The target is a Rap1a immunity protein domain-containing protein from Pseudomonadota.

Target sequence: MNLFRKLMFILLFSGLLNSNAVLAEDEPEILSAGELLASCEEGYAPGAPNQYCMRYVFGLVQTVLGLQQADGSAPIFCIDPQVVRLEAATENVMAYLRSQSSRANDEAQIIVVEALNKNYPCPATGGQI

Starting minibinder sequence: QPQYLNVDPDEEELVERFIEKLEEEVPELLEEHRREGRKESSEAFILRMANIGFQIFIETEREIEAQ

Here is the predicted structure of the unmutated complex.
């Protein structure tokens, strides 16, 4: 199944169509930590991360939580959705990205999951969320 | 009853549709991973797929706009 490859191509088409130039660039690549941070910093104001950045963090968090529930595996981070606001989680992710500037070429999801693990660690007894 | 992070109320439909799509697609990906007998642990697989969530979110947004 080529779902991962298909999803990367869909993202490429969405971004380019809005600009509409004749640029037929279709580089479907995994987003780097540096690219994510640069996008997150666009127009950033404290307490109000931009929509792109919040959508990235939301999608990642919900996918990981969904996979962990479906797989039954030990959680990588423990976010209580009744307490944690997306804006706060996004700002914590941005702060961590800034601290990891030497890893700007790492895949963004690796650094973001580290940020979430750091800011929302799981209890020692594991999985009691 | 929220199982997920709170989002802007203006995005509630988008979020609900995204979660429905995620719950539909993620188990299929896990089933293929397990059937293929991959040596990759479930945790490593989950980390590798973590970026897919953003892409599914964008696809869901486009589907709503296309209605």

All structures and outcomes here are computed predictions, and none has been measured.

## Round 1

The starting binder, the first template, receives Leu29Phe, Glu43Val, Ile46Leu and Met49Phe. Ile46, in helix 2, rests against target Val64, Leu67 and Gln68. Binder Glu43 and Met49 only graze the target, and Leu29, in helix 1, has no stable contact.

Predicted affinity decreases, and the template is kept. The variant has no reliable pose, so its contacts cannot explain the result. Disturbed packing at position 46 is one untested possibility.

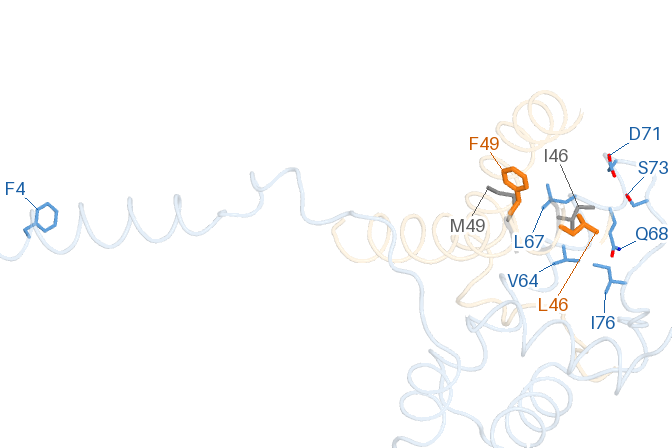
Ile46Leu and Met49Phe near target Val64, Leu67 and Gln68, with old side chains gray, new ones orange and target residues blue. In every panel, a dashed line is a polar contact in that particular model; the text goes by what most predictions agree on, which may be fewer bonds.

## Round 2

The substitutions are Tyr4Thr in the N-terminal loop and Ser42Ala, Ile56Met and Glu59Trp in helix 2. Tyr4 lies against target Gln62, Ser42 hydrogen-bonds to target Asp71, and the other two lack steady partners.

The calculation shows no clear preference, so the template stays. The pose shifts, Thr4 loses contact, Ala42 cannot form the hydrogen bond, and Trp59 meets target Asp26. Gains and losses may cancel.

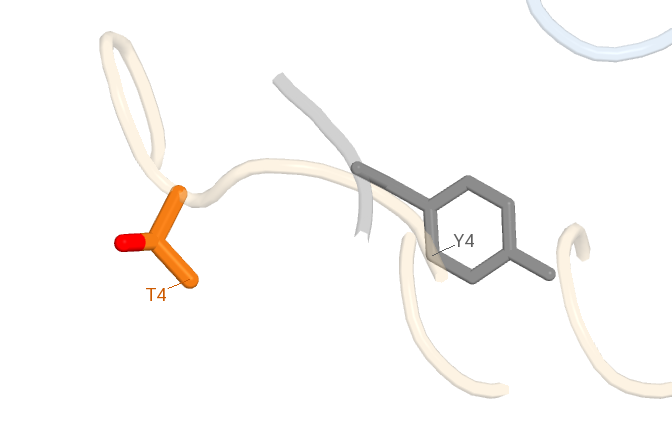
Tyr4Thr, with the old binder overlaid on the new pose and no target residue near enough to draw.

## Round 3

Asn51Pro alters a helix 2 residue that only brushes target Ile30, Leu31, Tyr56 and Gln109.

Predicted affinity rises sharply, and this variant becomes the template. In a shifted pose, Pro51 nestles against target Pro28, Ile30 and Gln109. Binder Leu29 gains target Leu67, while binder Leu5 leaves target Val61. Proline often strains a helix, but here its compact nonpolar ring probably suits the partly hydrophobic patch better than a polar amide does.

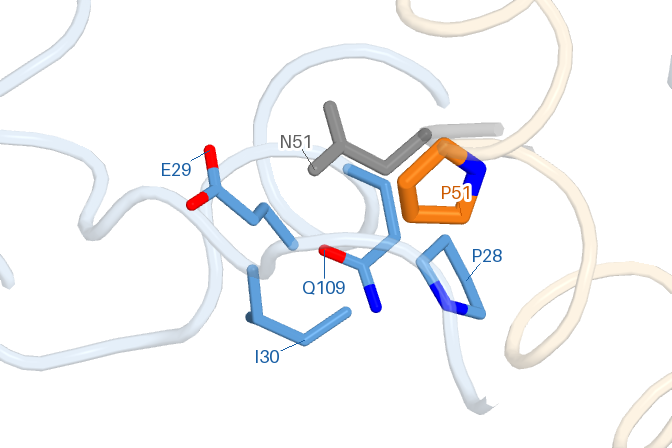
Asn51Pro beside target Pro28, Glu29, Ile30 and Gln109, with the old binder overlaid on the new pose.

## Round 4

This round combines Tyr4His, Leu14Val, Leu29Ile and Gln55Phe. Leu29 sits on target Leu67. The others touch lightly: Tyr4 at target Gln62 and Pro81, Leu14 at target Arg55, and Gln55 at target Glu27 through Glu29.

Predicted affinity is about the same, and nothing is carried forward. His4 reaches target Phe58 and Ile29 keeps the same partner, but binder Pro51 and Ile52 lose target Pro28. The new ring at position 55 finds little to cover, perhaps because its surroundings are acidic.

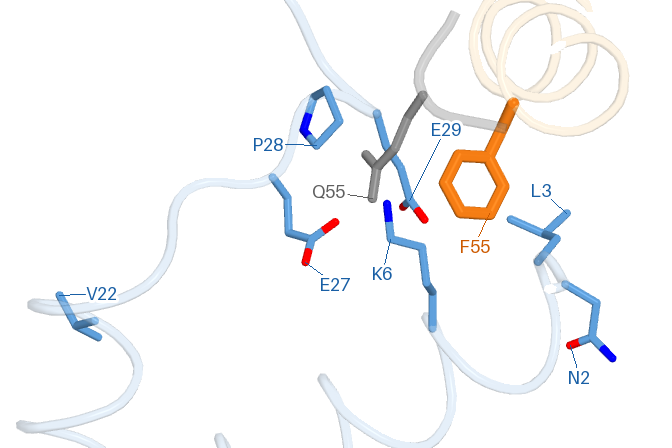
Gln55Phe with nearby target residues, including Glu27, Pro28 and Glu29.

## Round 5

Glu24Lys in helix 1 and Arg62Glu in helix 2 reverse two charges, neither in steady contact with the target.

The pair is neither favored nor disfavored by the calculation, and the template stands. Binder Leu5 picks up target Pro81, but both new side chains remain outside the interface, which likely explains the indifference.

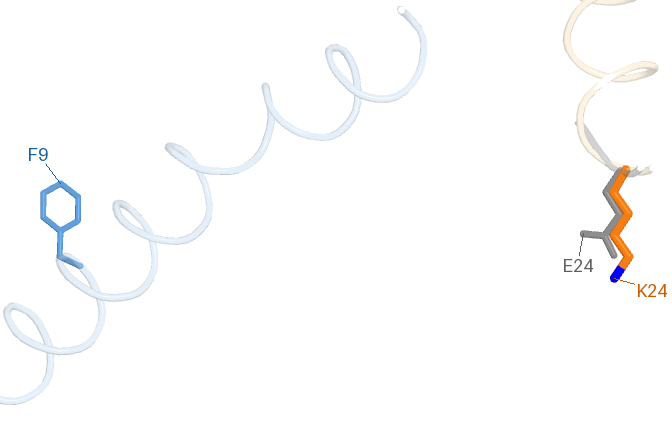
Glu24Lys, shown with target Phe9.

## Round 6

Gly53Ser adds a small side chain in helix 2, where the glycine backbone hydrogen-bonds to target Thr63.

Little changes in predicted binding, so glycine stays. Ser53 fits against target Gly59 and Thr63, and the binder's loop gains contacts, while binder Phe18, Ala50 and Ile52 each lose some packing. There seems to be room for serine, but no net benefit.

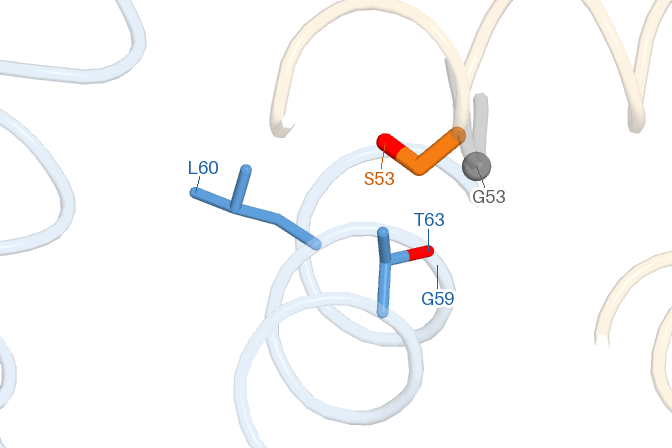
Gly53Ser beside target Gly59, Leu60 and Thr63.

## Round 7

Glu25Lys is paired with Phe57Ile. Glu25, in helix 1, has no lasting contact, whereas Phe57, in helix 2, leans on target Arg55 and Phe58.

Together they are predicted to boost binding, and both enter the template. Lys25 forms a salt bridge with target Asp26, and Ile57 keeps the ring's former partners. A positive charge plausibly suits this acidic target loop, though isoleucine may also fit better; neither substitution is tested alone.

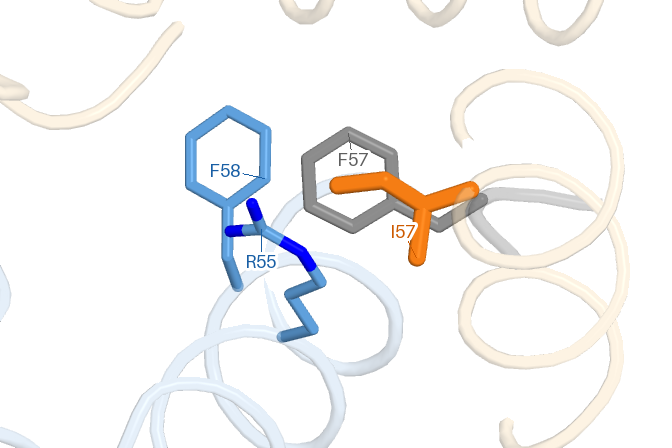
Phe57Ile next to target Arg55 and Phe58.

## Round 8

Ile58Leu moves the branch point of a helix 2 side chain that lies against target Arg55.

Predicted affinity holds steady, and the template is unchanged. Leu58 touches the same arginine, suggesting that either isomer can cover its aliphatic stem.

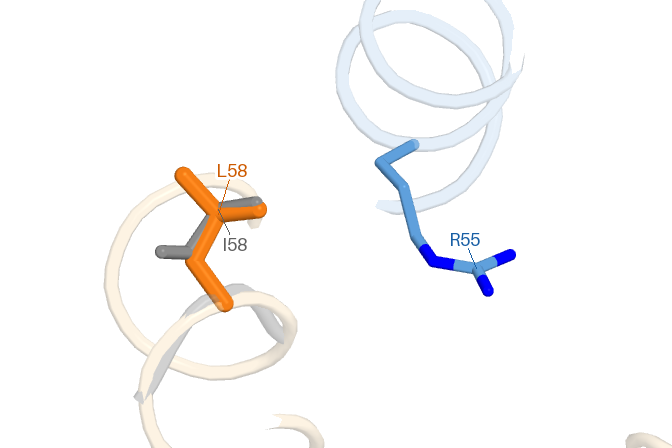
Ile58Leu alongside target Arg55.

## Round 9

The template receives Leu5Phe and Met49Ala. Leu5, in the loop, contacts target Phe58, Val84 and Leu86, and Met49 contacts target Pro28.

The calculation rates the variant about level with the template, which is retained. Phe5 keeps the leucine's partners and adds target Val61, Ile79, Pro81 and Arg85. Ala49 gives up target Pro28, and binder Arg48 loses its salt bridge to target Glu27. A fuller pocket may be offset by these losses along helix 2.

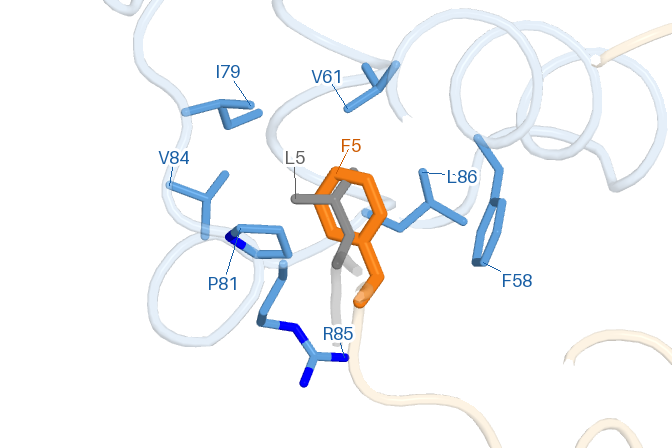
Leu5Phe among target Phe58, Val61, Ile79, Pro81, Val84, Arg85 and Leu86.

## Round 10

Tyr4Val, Asn6Gln, Val15Ala and Ile58Leu are made together. In the loop, Tyr4 touches target Phe58 and Gln62, and Asn6 touches target Arg85. On the helices, Val15 meets target Phe58 and Ile58 meets target Arg55.

Predicted affinity increases, and all four pass into the template. Val4 makes a backbone hydrogen bond to target Gln62 and packs with target Leu65 and Ile79. Gln6 pairs backbone to backbone with target Val84 and Leu86, and also hydrogen-bonds to the main chain of target Pro81 and Gln82. Binder Asp8 gains a salt bridge to target Arg85.

Ala15 and Leu58 keep the old partners, and Ile58Leu alone is neutral in round 8. Closer seating of the loop is therefore the likely cause, although no single substitution can be credited.

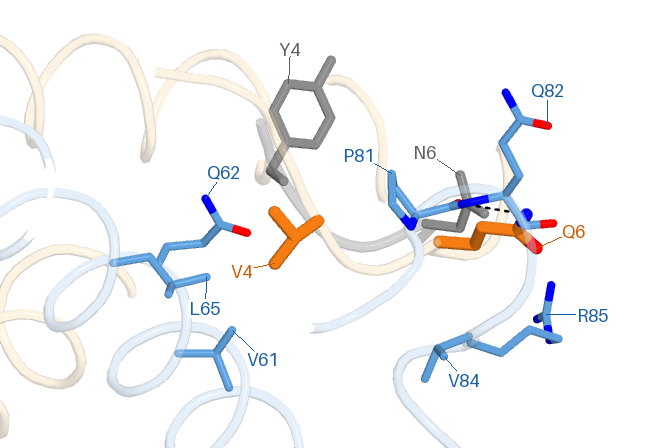
Tyr4Val and Asn6Gln with target Val61, Gln62, Leu65, Pro81, Gln82, Val84 and Arg85.

## Round 11

The substitutions are Pro2Val, Gln6Ile, Ser42Lys and Gln55Asn. Pro2 bonds through its backbone to target Gln62, Gln6 lines the target loop from Pro81 to Leu86, Ser42 bonds to target Asp71, and Gln55 contacts target Pro28 and Glu29.

No clear change in predicted affinity follows, and the set is dropped. Val2 and Ile6 preserve the hydrogen bonds made by the binder's backbone, which may be why they are tolerated. Lys42 forms a salt bridge with target Asp71, while the shorter Asn55 scarcely reaches the target.

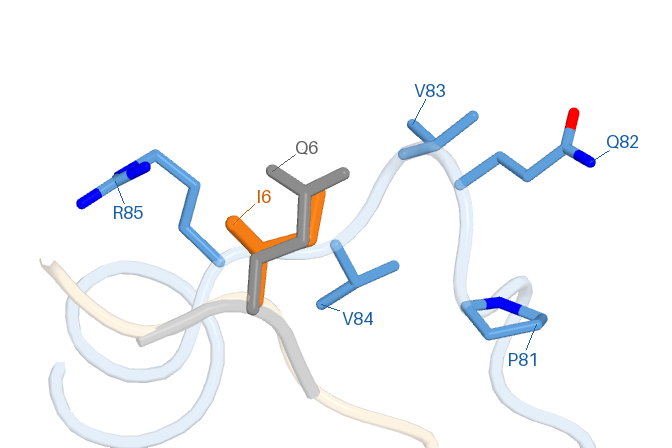
Gln6Ile along the target stretch from Pro81 to Arg85.

## Round 12

Arg48Tyr replaces a helix 2 residue that forms a salt bridge with target Glu27.

The effect on predicted binding is negligible, so arginine remains. Tyr48 hydrogen-bonds to the same glutamate and rests on target Pro28, while binder Leu47 loses its bond to target Gln109 and binder Pro51 loses target Ile30. This looks like an even trade.

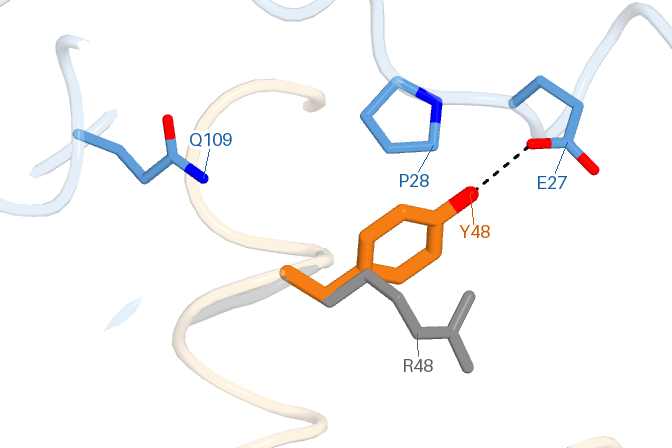
Arg48Tyr near target Glu27, Pro28 and Gln109.

## Round 13

Ile19Lys in helix 1 accompanies Ile57Leu in helix 2. Ile19 skims target Phe58 and Gln62, and Ile57 presses on target Arg55 and Phe58.

The pair is disfavored by the calculation and is not kept. Lys19 has no stable partner, and Leu57 holds target Arg55 but loses Phe58. Binder Pro2 and Val4 also lose their backbone bonds to target Gln62. Either the new charge or the altered branching could loosen the packing around target Phe58.

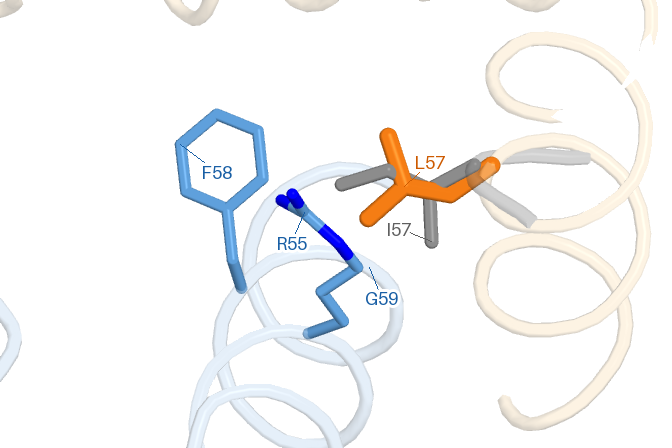
Ile57Leu beside target Arg55, Phe58 and Gly59.

## Round 14

This round combines Ala15Ile, Leu22Gln, Ala50Tyr and Ile57Asp. In helix 1, Ala15 touches target Phe58 and Leu22 touches target Gln62 and Thr63. In helix 2, Ala50 sits on target Leu60 and Ile57 on target Arg55 and Phe58.

Predicted affinity falls steeply, and the template stays. Ile15 retains its contact and Gln22 bonds to the backbone of target Gln62, but Tyr50 finds no steady partner and Asp57 loses target Phe58. Tyrosine may be too large for the alanine's site, and two polar replacements probably cost hydrophobic packing. The individual shares are unresolved.

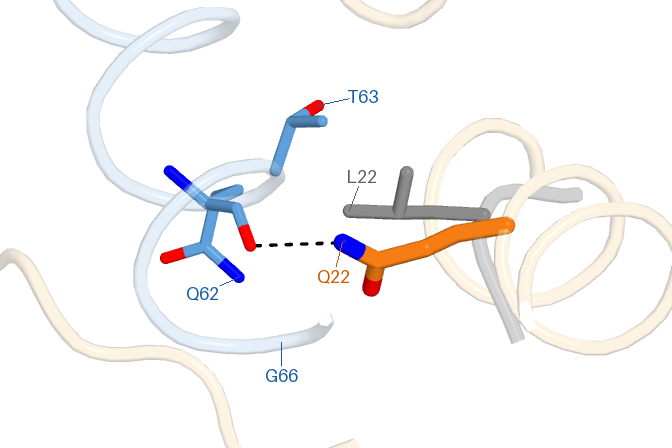
Leu22Gln near target Gln62, Thr63 and Gly66.

## Round 15

Ile57Asp is now made alone, replacing the isoleucine that spans target Arg55 and Phe58.

It is predicted to diminish binding, so isoleucine is retained. Asp57 forms a salt bridge with target Arg55 but abandons Phe58, and that arginine loses both its bridge to binder Glu11 and its packing with binder Leu58. The new ion pair apparently just replaces another at the cost of nonpolar contact. The drop is smaller than in round 14, implying that the other substitutions there add to the loss.

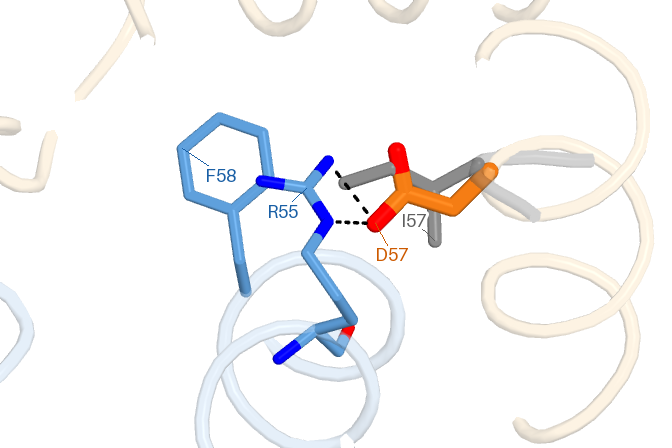
Ile57Asp next to target Arg55 and Phe58.

## Round 16

Gln1Asn is paired with Ile19Arg. Gln1, at the binder's N-terminus, hydrogen-bonds to the backbone of target Gln62 and touches target Gly66. Ile19 lies at the edge of target Phe58 and Gln62.

Predicted affinity decreases, and neither is adopted. Both new residues lack stable contacts, binder Gln3 loses target Phe58, and binder Gln6 separates from target Val84. As in round 13, a positive charge at position 19 coincides with a loosened loop, though the shorter Asn1 could also be responsible.

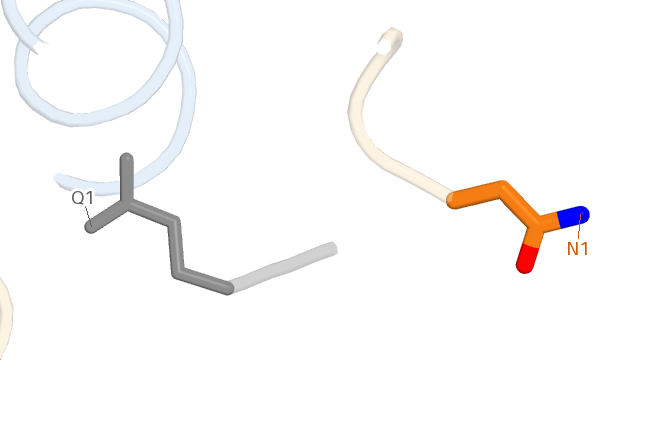
Gln1Asn, with the old binder overlaid on the new pose and no target residue near enough to draw.

## The final design

The best variant is the template from round 10, with a predicted affinity far above that of the start. It carries Tyr4Val, Asn6Gln, Val15Ala, Glu25Lys, Asn51Pro, Phe57Ile and Ile58Leu, and its interface is modelled with confidence.

Final sequence: QPQVLQVDPDEEELAERFIEKLEEKVPELLEEHRREGRKESSEAFILRMAPIGFQIILETEREIEAQ

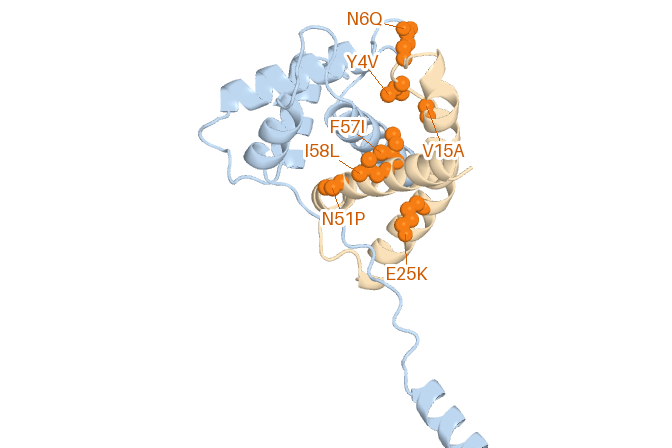
The final complex, with the target pale blue, the binder pale orange and side chains that differ from the start as orange spheres.

## What the predictions favor

The predictions favor two binder helices laying nonpolar side chains along the target helix that bears Arg55, Phe58 and Leu67. Binder Phe18, Leu22, Leu30, Ile46, Ala50, Phe54 and Ile57 supply much of this surface. The clearest single preference is proline over asparagine at binder position 51, against target Pro28, Ile30 and Gln109.

They also favor a closely seated N-terminal loop. Binder Val4 and Leu5 provide hydrophobic packing near target Ile79, while backbone hydrogen bonds reach target Gln62, Val84 and Leu86. Either glutamine or isoleucine at binder position 6 supports this pairing.

Around the core, the favored design matches charges: binder Lys25 and Arg48 face target Asp26 and Glu27, binder Glu11 and Glu61 face target Arg55, and binder Asp8 faces target Arg85. Binder positions 24, 42, 48, 58 and 62 appear tolerant of the replacements tried.

Aspartate at binder position 57 is disfavored even though it forms a salt bridge. On the weaker evidence of combined substitutions, the calculation also argues against a positive charge at binder position 19, a polar residue at 22, a bulky ring at 50, and changes that draw the loop away from target Phe58.